User: An arginine stands out at this site, sitting in a target loop close to two aspartates. The target is a glutamine amidotransferase domain-containing protein from Lipomycetaceae, and the design is an 81-residue minibinder.

Target sequence: MEMSASISLESRLSNATSPSCKRLRLAILETDPELVTVCGTFADLFKQLFTNSTTEAEERAEKVVLDIATFNVVKGSYPEPDDFDGILVTGSRATAFDNDPWILKLVEYIKRVHDSSSARLVGICFGHQVIARALGGVVEENSAGWEISVTKLRLDDGGQGAKLFPEAGAEGELRLQQLHRDHVAMPPPGMHVFATSERSPVQGLYEEGKVLTLQGHPEFNEAVARSSVEVQIVSGNLSEAEGKDALARVAIQNHGADVGKAVVRFLTGVV

Starting binder: MPRLLAILRAAQQLYQFLRRQYDNLKEQYAEHEDDGKGGDGKAVQRRLKKRLRRKAARIEKVEEAIARLAREIAEAAREQE

The predicted pose of the binder on its target:
């Protein structure tokens, strides 16, 4: 029986120990640990994203150190919420509205964290969907089809998107890699939707001090995104026209790094 | 050639993932055949069977993609001769 024994990696994202250093404990819930992209597992991709994000904080004379531990929730390994400041749920090839035992356990765990802990929840792609499900949203297959490659997201007019993404907020637009067929069709009651896309009404969910989620993949670099698009083309999931369009967009500059910074600021309580 | 190999590797990972999902669903289906006495057993079995069929169809598509990639890689290797 595996308990917390699957804590396989703890790393520091900053070597600074200045008086203004802020140290946070982040649990990454691996929902597809066997998927190894051309640049590593999803956990590896998030570590790289946050390494870059905390480096920028150091440039502002603010030091943030993220102590990261990983948990394989597919095999039933879960963090004790009180041991962490944040809990991030990764993407997965699994279907967030399925009733597999490990998914139902994850849904229950997320609801307990939300209702009974101060730990902040972050969800990406599958994680965005399963958090929405746990909190009363509706997740389903999108009849509009796949949303894939760099895609424009419209930020909300009410200004929460601008607070999360200062640079993109001035333009009202956020660009992220996408790779999903399922989506959040209806947000949880009372949850703030800060972003939308042409094909999906819910691209980001926010609850102050508790929840930050995105359907897109800030952790994908171009190589990972291109490989993912190519797999969808060769497996026949995209029409010829969809495949050409997706490949044409995969290298467009996107705001993944801005999302990484927004997540770090969320974990520290700044937003 | 390194691109084709990377795509093949990703397709093989997808195949293995779908096979594991299929085996898990098959186990759930067998559990409801033996232990489907809690009310709505027939509806659960029908939903599981539908999901099994969809998963099997997806697995076949990925198998076909892997076979195509393997042939393309083999042909490219011979042309370097």
């Amino acid at each position: 029986m595996e308990m917390s024994a699957s804590i396989s990696l703890e790393s520091r994202l900053s070597n600074a120990t200045s008086p203004s250093c802020k140290r946070l404990r982040l649990a990454i819930l691996e929902t597809d640990p066997e998927l190894v992209t051309v640049c590593g597992t999803f956990a590896d991709l998030f570590k790289q994203l946050f390494t870059n994000s905390t480096t920028e904080a150091e440039e502002r004379a603010e030091k943030v150190v993220l102590d990261i531990a990983t948990f394989n929730v597919v095999k039933g390994s879960y963090p004790e919420p009180d041991d962490f400041d944040g809990i991030l749920v990764t993407g997965s090839r699994a279907t967030a509205f399925d009733n597999d035992p490990w998914i139902l356990k994850l849904v229950e765990y997320i609801k307990r964290v939300h209702d009974s802990s101060s730990a902040r929840l972050v969800g990406i792609c599958f994680g965005h969907q399963v958090i929405a499900r746990a909190l009363g949203g509706v997740v389903e297959e999108n009849s509009a089809g796949w949303e894939i490659s760099v895609t424009k997201l419209r930020l909300d007019d009410g200004g929460q998107g601008a607070k999360l993404f200062p640079e993109a907020g001035a333009e009202g637009e956020l660009r992220l890699q996408q790779l999903h067929r399922d989506h959040v069709a209806m947000p949880p009651p009372g949850m703030h939707v800060f972003a939308t896309s042409e094909r999906s009404p819910v691209q980001g969910l926010y609850e102050e001090g508790k929840v930050l989620t995105l359907q897109g993949h800030p952790e994908f670099n171009e190589a990972v995104a291109r490989s993912s698009v190519e797999v969808q083309i060769v497996s026949g999931n995209l029409s010829e026209a969809e495949g050409k369009d997706a490949l044409a967009r995969v290298a467009i500059q996107n705001h993944g790094a801005d999302v990484g910074k927004a997540v770090v600021r969320f974990l520290t309580g700044v937003v | 050639m390194p691109r084709l190999l990377a795509i093949l590797r990703a397709a093989q990972q997808l195949y293995q993932f779908l096979r594991r999902q299929y085996d898990n669903l098959k186990e759930q289906y067998a559990e409801h055949e033996d232990d489907g006495k809690g009310g709505d057993g027939k509806a659960v079995q029908r939903r599981l069977k539908k999901r099994l069929r969809r998963k099997a169809a997806r697995i076949e598509k990925v198998e076909e993609a892997i076979a195509r990639l393997a042939r393309e890689i083999a042909e490219a290797a011979r042309e370097q001769e």

How do they meet?

Model: The binder's first helix runs past that arginine, target Arg93, and the loop around target Val36. Its second helix reaches target Asp98 and Asp100, and both touch the target helix carrying Val234. All structures and outcomes here are computed predictions, untested by experiment. Each variant is compared with the reference, the best design so far.

User: Binder Arg20 forms a salt bridge with target Glu34 and lies near Arg93. True or false: with Arg20→Ile, the binder no longer binds as well as the reference.

Model: False; it is predicted to bind about as well, and the reference stays. Ile20 has no lasting contact, while binder Gln28 gains a hydrogen bond to target Asp100. Relief from repulsion by Arg93 may help offset the lost bridge.

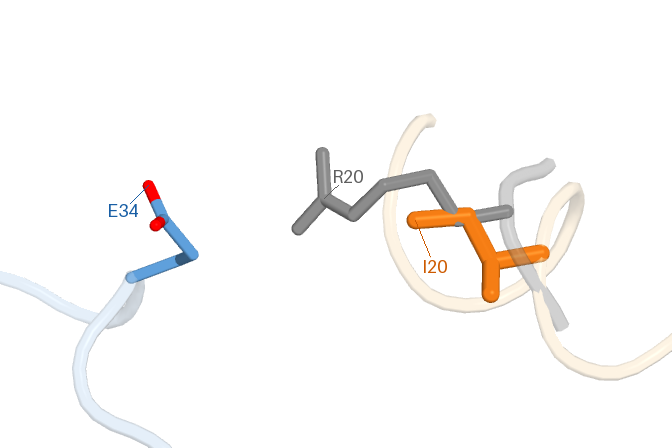
Arg20→Ile near target Glu34, with the old side chain gray, the new one orange and target residues blue. Throughout, dashed lines are the polar contacts of just the one model drawn; the text follows the consensus of the predictions, so the two can differ.

User: Binder Arg51 rests against target Asp98 and pairs with both Asp98 and Asp100, while binder Arg58 grazes target Asn237. Classify the effect of Arg51→Lys/Arg58→Glu on affinity: enhancing, neutral or detrimental?

Model: Enhancing, by prediction, so this becomes the reference. Lys51 keeps only the Asp98 salt bridge, Glu58 has no stable partner, and binder Arg54 now approaches the similarly charged target Arg181. These contacts do not explain the gain.

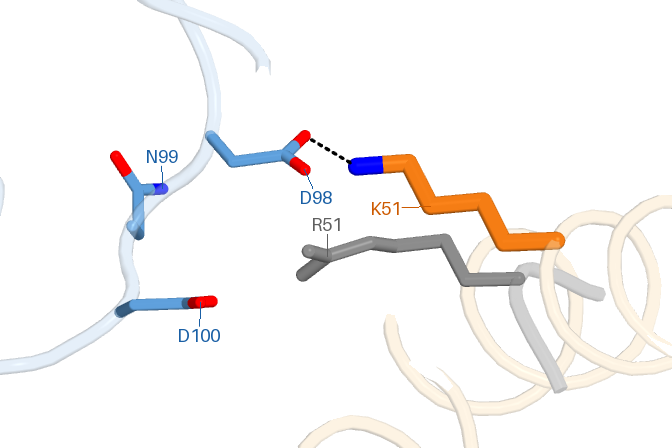
Arg51→Lys beside target Asp98, Asn99 and Asp100.

User: Binder Phe17 lies against target Arg93 and Ala94. Does the Phe17→Leu variant bind less or more avidly than the reference?

Model: Far less avidly, the predictions say, and Phe17 stays. The variant cannot be placed reliably on the target. The flat ring probably covers the arginine and its neighbour in a way that a smaller, branched side chain cannot.

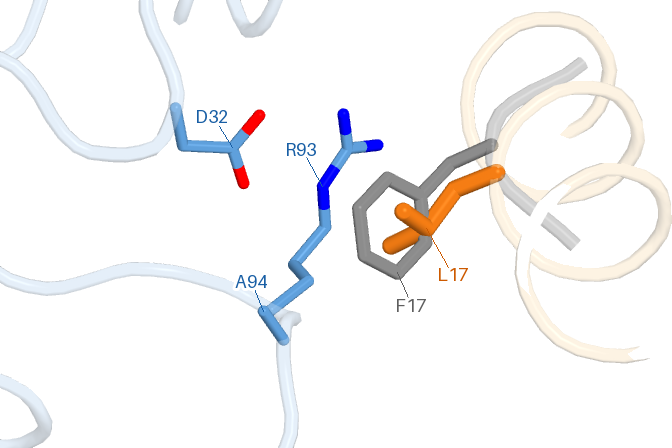
Phe17→Leu with target Asp32, Arg93 and Ala94.

User: In the binder's first helix, Ala6 just reaches target Val38, and Ala10 just reaches target Val231. Does Ala6→Leu/Ala10→Leu reduce the binder's hold?

Model: No, the predicted hold becomes firmer, and both mutations carry forward. Each leucine settles against its valine, and binder Ile7 adds contact with target Ser227. The longer nonpolar side chains likely fill space the alanines leave empty, though their separate shares are unknown.

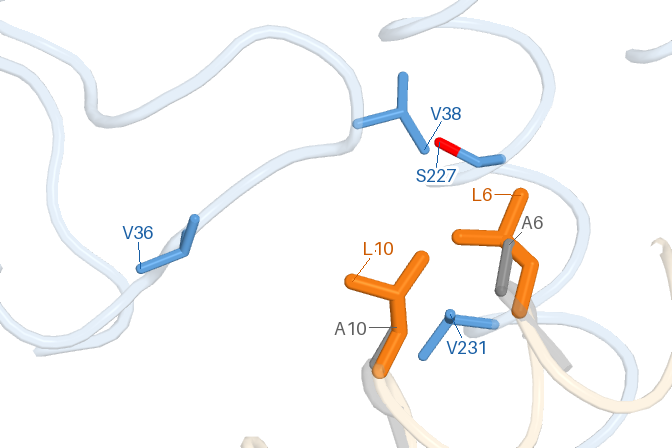
Ala6→Leu/Ala10→Leu among target Val36, Val38, Ser227 and Val231.

User: Binder Gln13 touches target Val36 and hydrogen-bonds to its backbone, while its own backbone bonds to target Arg93. Could Gln13→Gly weaken the interaction?

Model: Unlikely; computed binding stays similar, and the reference is unchanged. Gly13 loses the Val36 contacts but keeps the bond to Arg93, which needs no binder side chain and may be the more useful interaction.

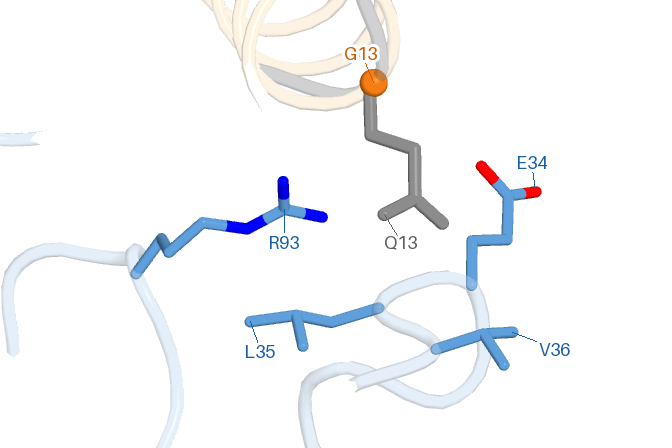
Gln13→Gly with target Glu34, Leu35, Val36 and Arg93.

User: Binder Ile7 nestles against target Ser227, Glu230 and Val234, and binder Arg9 hydrogen-bonds to the backbone of target Val36. True or false: Ile7→Phe/Arg9→Tyr binds less well than the reference.

Model: True, it is predicted to bind far less well, and neither mutation stays. Phe7 contacts only Glu230, and Tyr9 merely brushes Val36. A poorly fitting ring at position 7, the lost hydrogen bond, or both could be responsible.

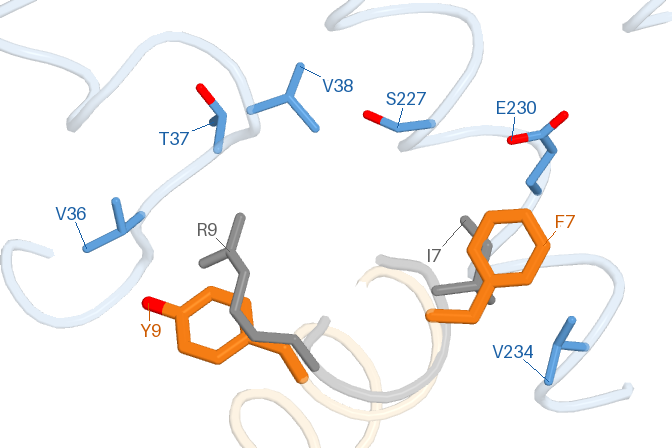
Ile7→Phe/Arg9→Tyr with target Val36, Ser227, Glu230 and Val234.

User: Binder Leu6 sits against target Val38, and binder Lys51 pairs with target Asp98. Is Leu6→Thr/Lys51→Arg enhancing, neutral or detrimental?

Model: Neutral in predicted affinity, so the reference stands. Thr6 hardly reaches Val38, while Arg51 preserves the salt bridge. This suggests that either positive residue serves at position 51 and that close packing at position 6 is dispensable.

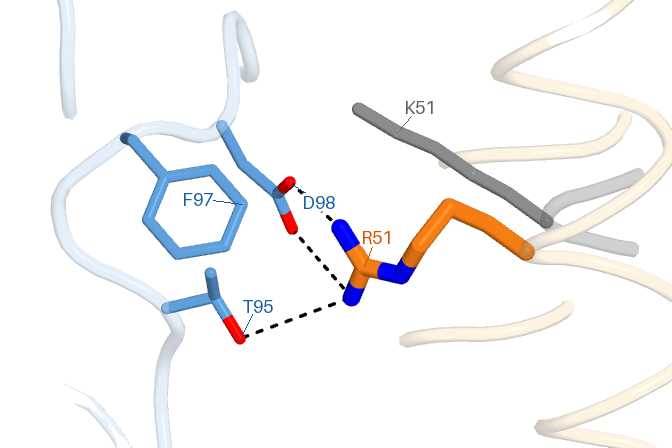
Lys51→Arg near target Thr95, Phe97 and Asp98.

User: Binder Lys51 therefore still bridges to target Asp98. Does Lys51→Tyr bind less or more avidly?

Model: Less avidly, as modelled, so lysine remains. Tyr51 finds no steady partner, and a new salt bridge between binder Glu58 and target Arg181 does not make up the difference. This acidic loop seems to prefer a positive charge at position 51.

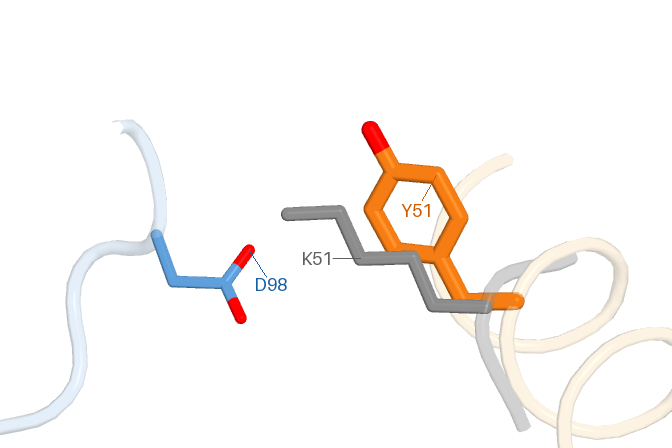
Lys51→Tyr beside target Asp98.

User: In the second helix, binder Lys42 has no regular target contact, while Arg54 pairs with target Glu141 near target Arg181. Does Lys42→Leu/Arg54→Lys loosen the hold?

Model: No, the expected hold is about the same, and neither mutation is kept. Leu42 also makes no lasting contact. Lys54 retains both the salt bridge and the nearby like charge, so the electrostatic balance probably changes little.

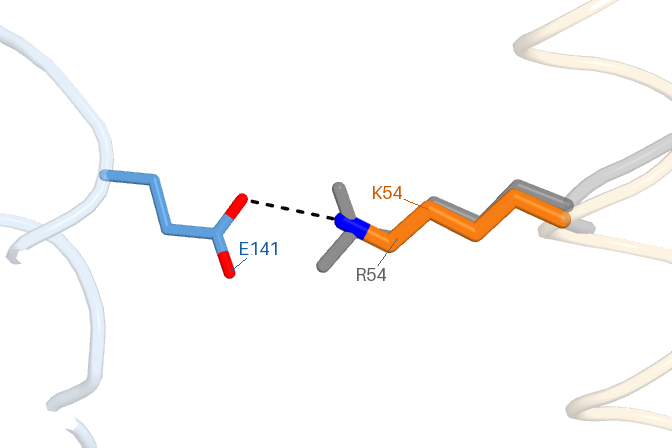
Arg54→Lys beside target Glu141.

User: Binder Gln28 hydrogen-bonds to target Asp100 in the reference. Could Gln28→Met weaken the interaction?

Model: Unlikely; it is predicted to stay similar, and Gln28 remains. Methionine cannot donate that bond and only skims Asp100. The bond may be worth little because water competes for the same polar groups.

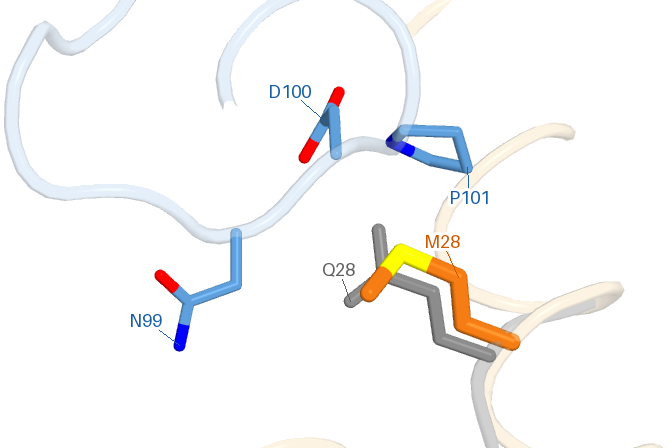
Gln28→Met with target Asn99, Asp100 and Pro101.

User: Binder Phe17 covers target Arg93 and Ala94, and binder Leu69 lightly touches target Val234. True or false: with Phe17→Val/Leu69→Met, binding falls below the reference.

Model: True, computed binding is weaker, and the pair is dropped. Val17 reaches Arg93 but not Ala94, and binder Gln13 loses its backbone bond to Arg93. Met69 touches Val234 just as lightly, so the missing ring is the likelier cause, though this variant does not isolate it.

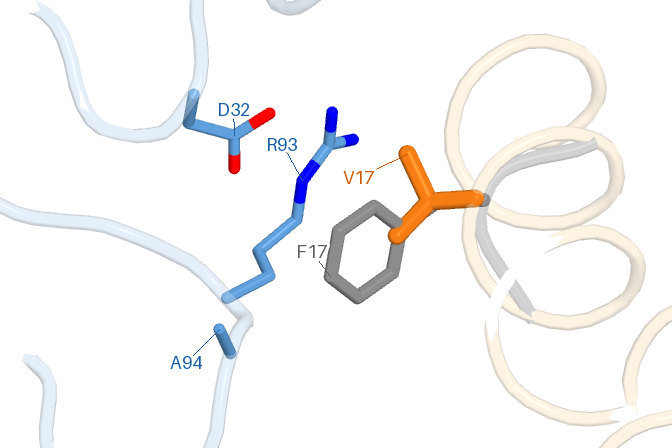
Phe17→Val with target Asp32, Arg93 and Ala94.

User: Binder Leu10 rests on target Val231, and Phe17 on target Arg93 and Ala94. Does Leu10→Lys/Phe17→Leu reduce the hold?

Model: Yes, the predicted hold is greatly reduced, and the reference stays. No trustworthy bound arrangement emerges. Phe17→Leu does that alone, so any extra cost of putting a charge beside the nonpolar Val231 remains uncertain.

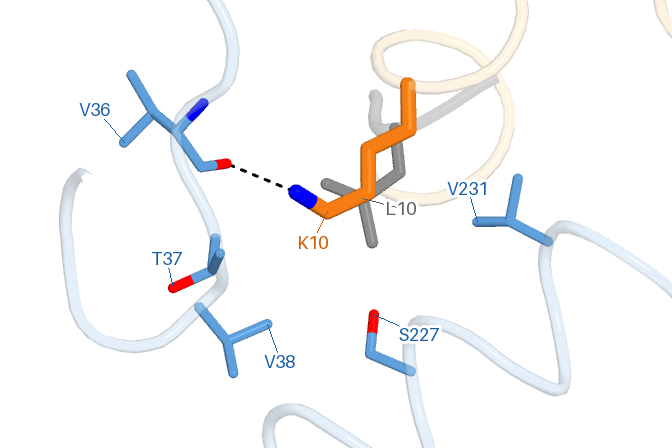
Leu10→Lys among target Val36, Val38, Ser227 and Val231.

User: Binder Leu6 contacts target Val38, and binder Arg68 hydrogen-bonds to the backbone of target Val234. Could Leu6→Val/Arg68→Leu weaken the interaction?

Model: Unlikely; modelled binding is similar, and the reference is retained. Val6 only grazes Val38, and Leu68 has no persistent contact. Neither original interaction appears essential, which hints that Leu10 matters more than Leu6 in their joint gain.

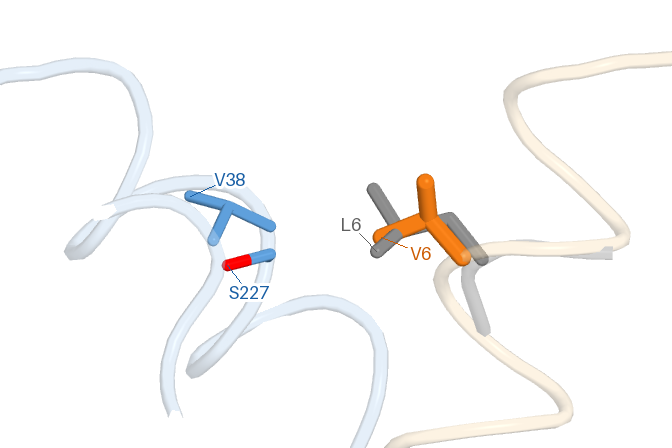
Leu6→Val near target Val38 and Ser227.

User: Binder Leu25, in the first helix, makes no consistent contact with the target. How would you classify Leu25→Tyr: enhancing, neutral or detrimental?

Model: Enhancing, according to the predictions, and it joins the reference. Tyr25 lies against target Asp98 and hydrogen-bonds to it. Its longer reach and hydroxyl group probably let it engage an acidic loop to which leucine offers little.

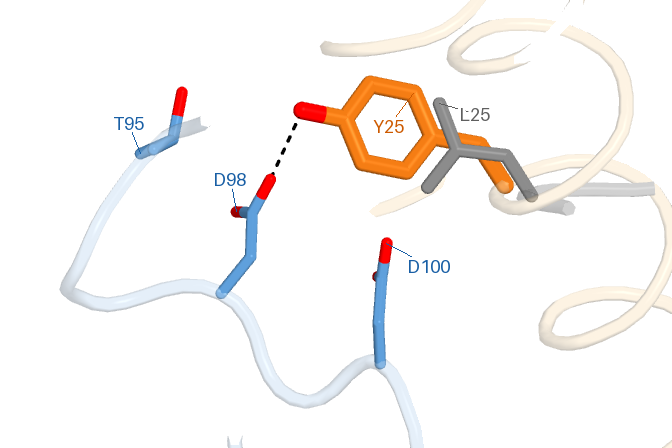
Leu25→Tyr with target Thr95, Asp98 and Asp100.

User: Binder Arg3 forms a salt bridge with target Glu230, and binder Lys61 brushes target Ser235 and Gly236. Does Arg3→His/Lys61→Gln bind less or more avidly?

Model: About equally avidly, by prediction, so the reference holds. His3 touches and hydrogen-bonds to Glu230, while Gln61 bonds to the backbone of Ser235. These polar contacts may compensate for the lost salt bridge.

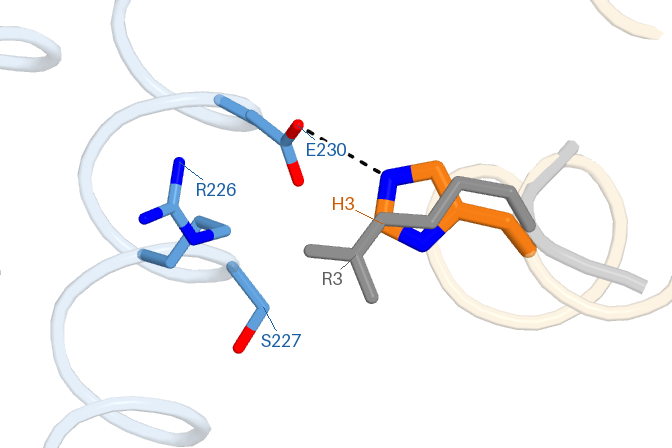
Arg3→His near target Arg226, Ser227 and Glu230.

User: Which design is best overall?

Model: The one carrying Ala6→Leu/Ala10→Leu/Leu25→Tyr/Arg51→Lys/Arg58→Glu. It is predicted to bind far better than the starting design, with a confidently modelled interface.

Final binder: MPRLLLILRLAQQLYQFLRRQYDNYKEQYAEHEDDGKGGDGKAVQRRLKKKLRRKAAEIEKVEEAIARLAREIAEAAREQE

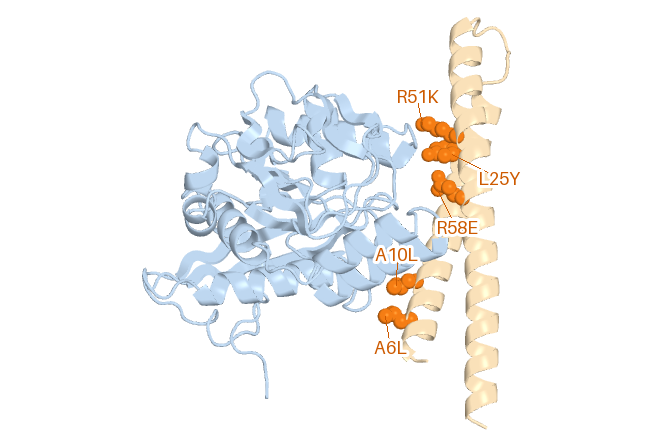
The whole final complex, with the target pale blue, the binder pale orange and side chains that differ from the start as orange spheres.

User: What does this target want from a binder?

Model: The predictions favor an aromatic ring at binder position 17, where phenylalanine lies against target Arg93 and Ala94. At target Asp98, they favor tyrosine at binder position 25 and a positive side chain, lysine or arginine, at 51. They also favor aliphatic packing along the target helix, with binder Leu10 on Val231 and binder Ile7 on Ser227, Glu230 and Val234, although that evidence comes from paired mutations.

Binder positions 3, 6, 13, 20, 28, 42, 54, 61 and 68 tolerate the substitutions tried, several despite losing a hydrogen bond or salt bridge. The changes to avoid, on these predictions, are smaller aliphatic residues at 17, an uncharged tyrosine at 51, and aromatic replacements at 7 and 9 together.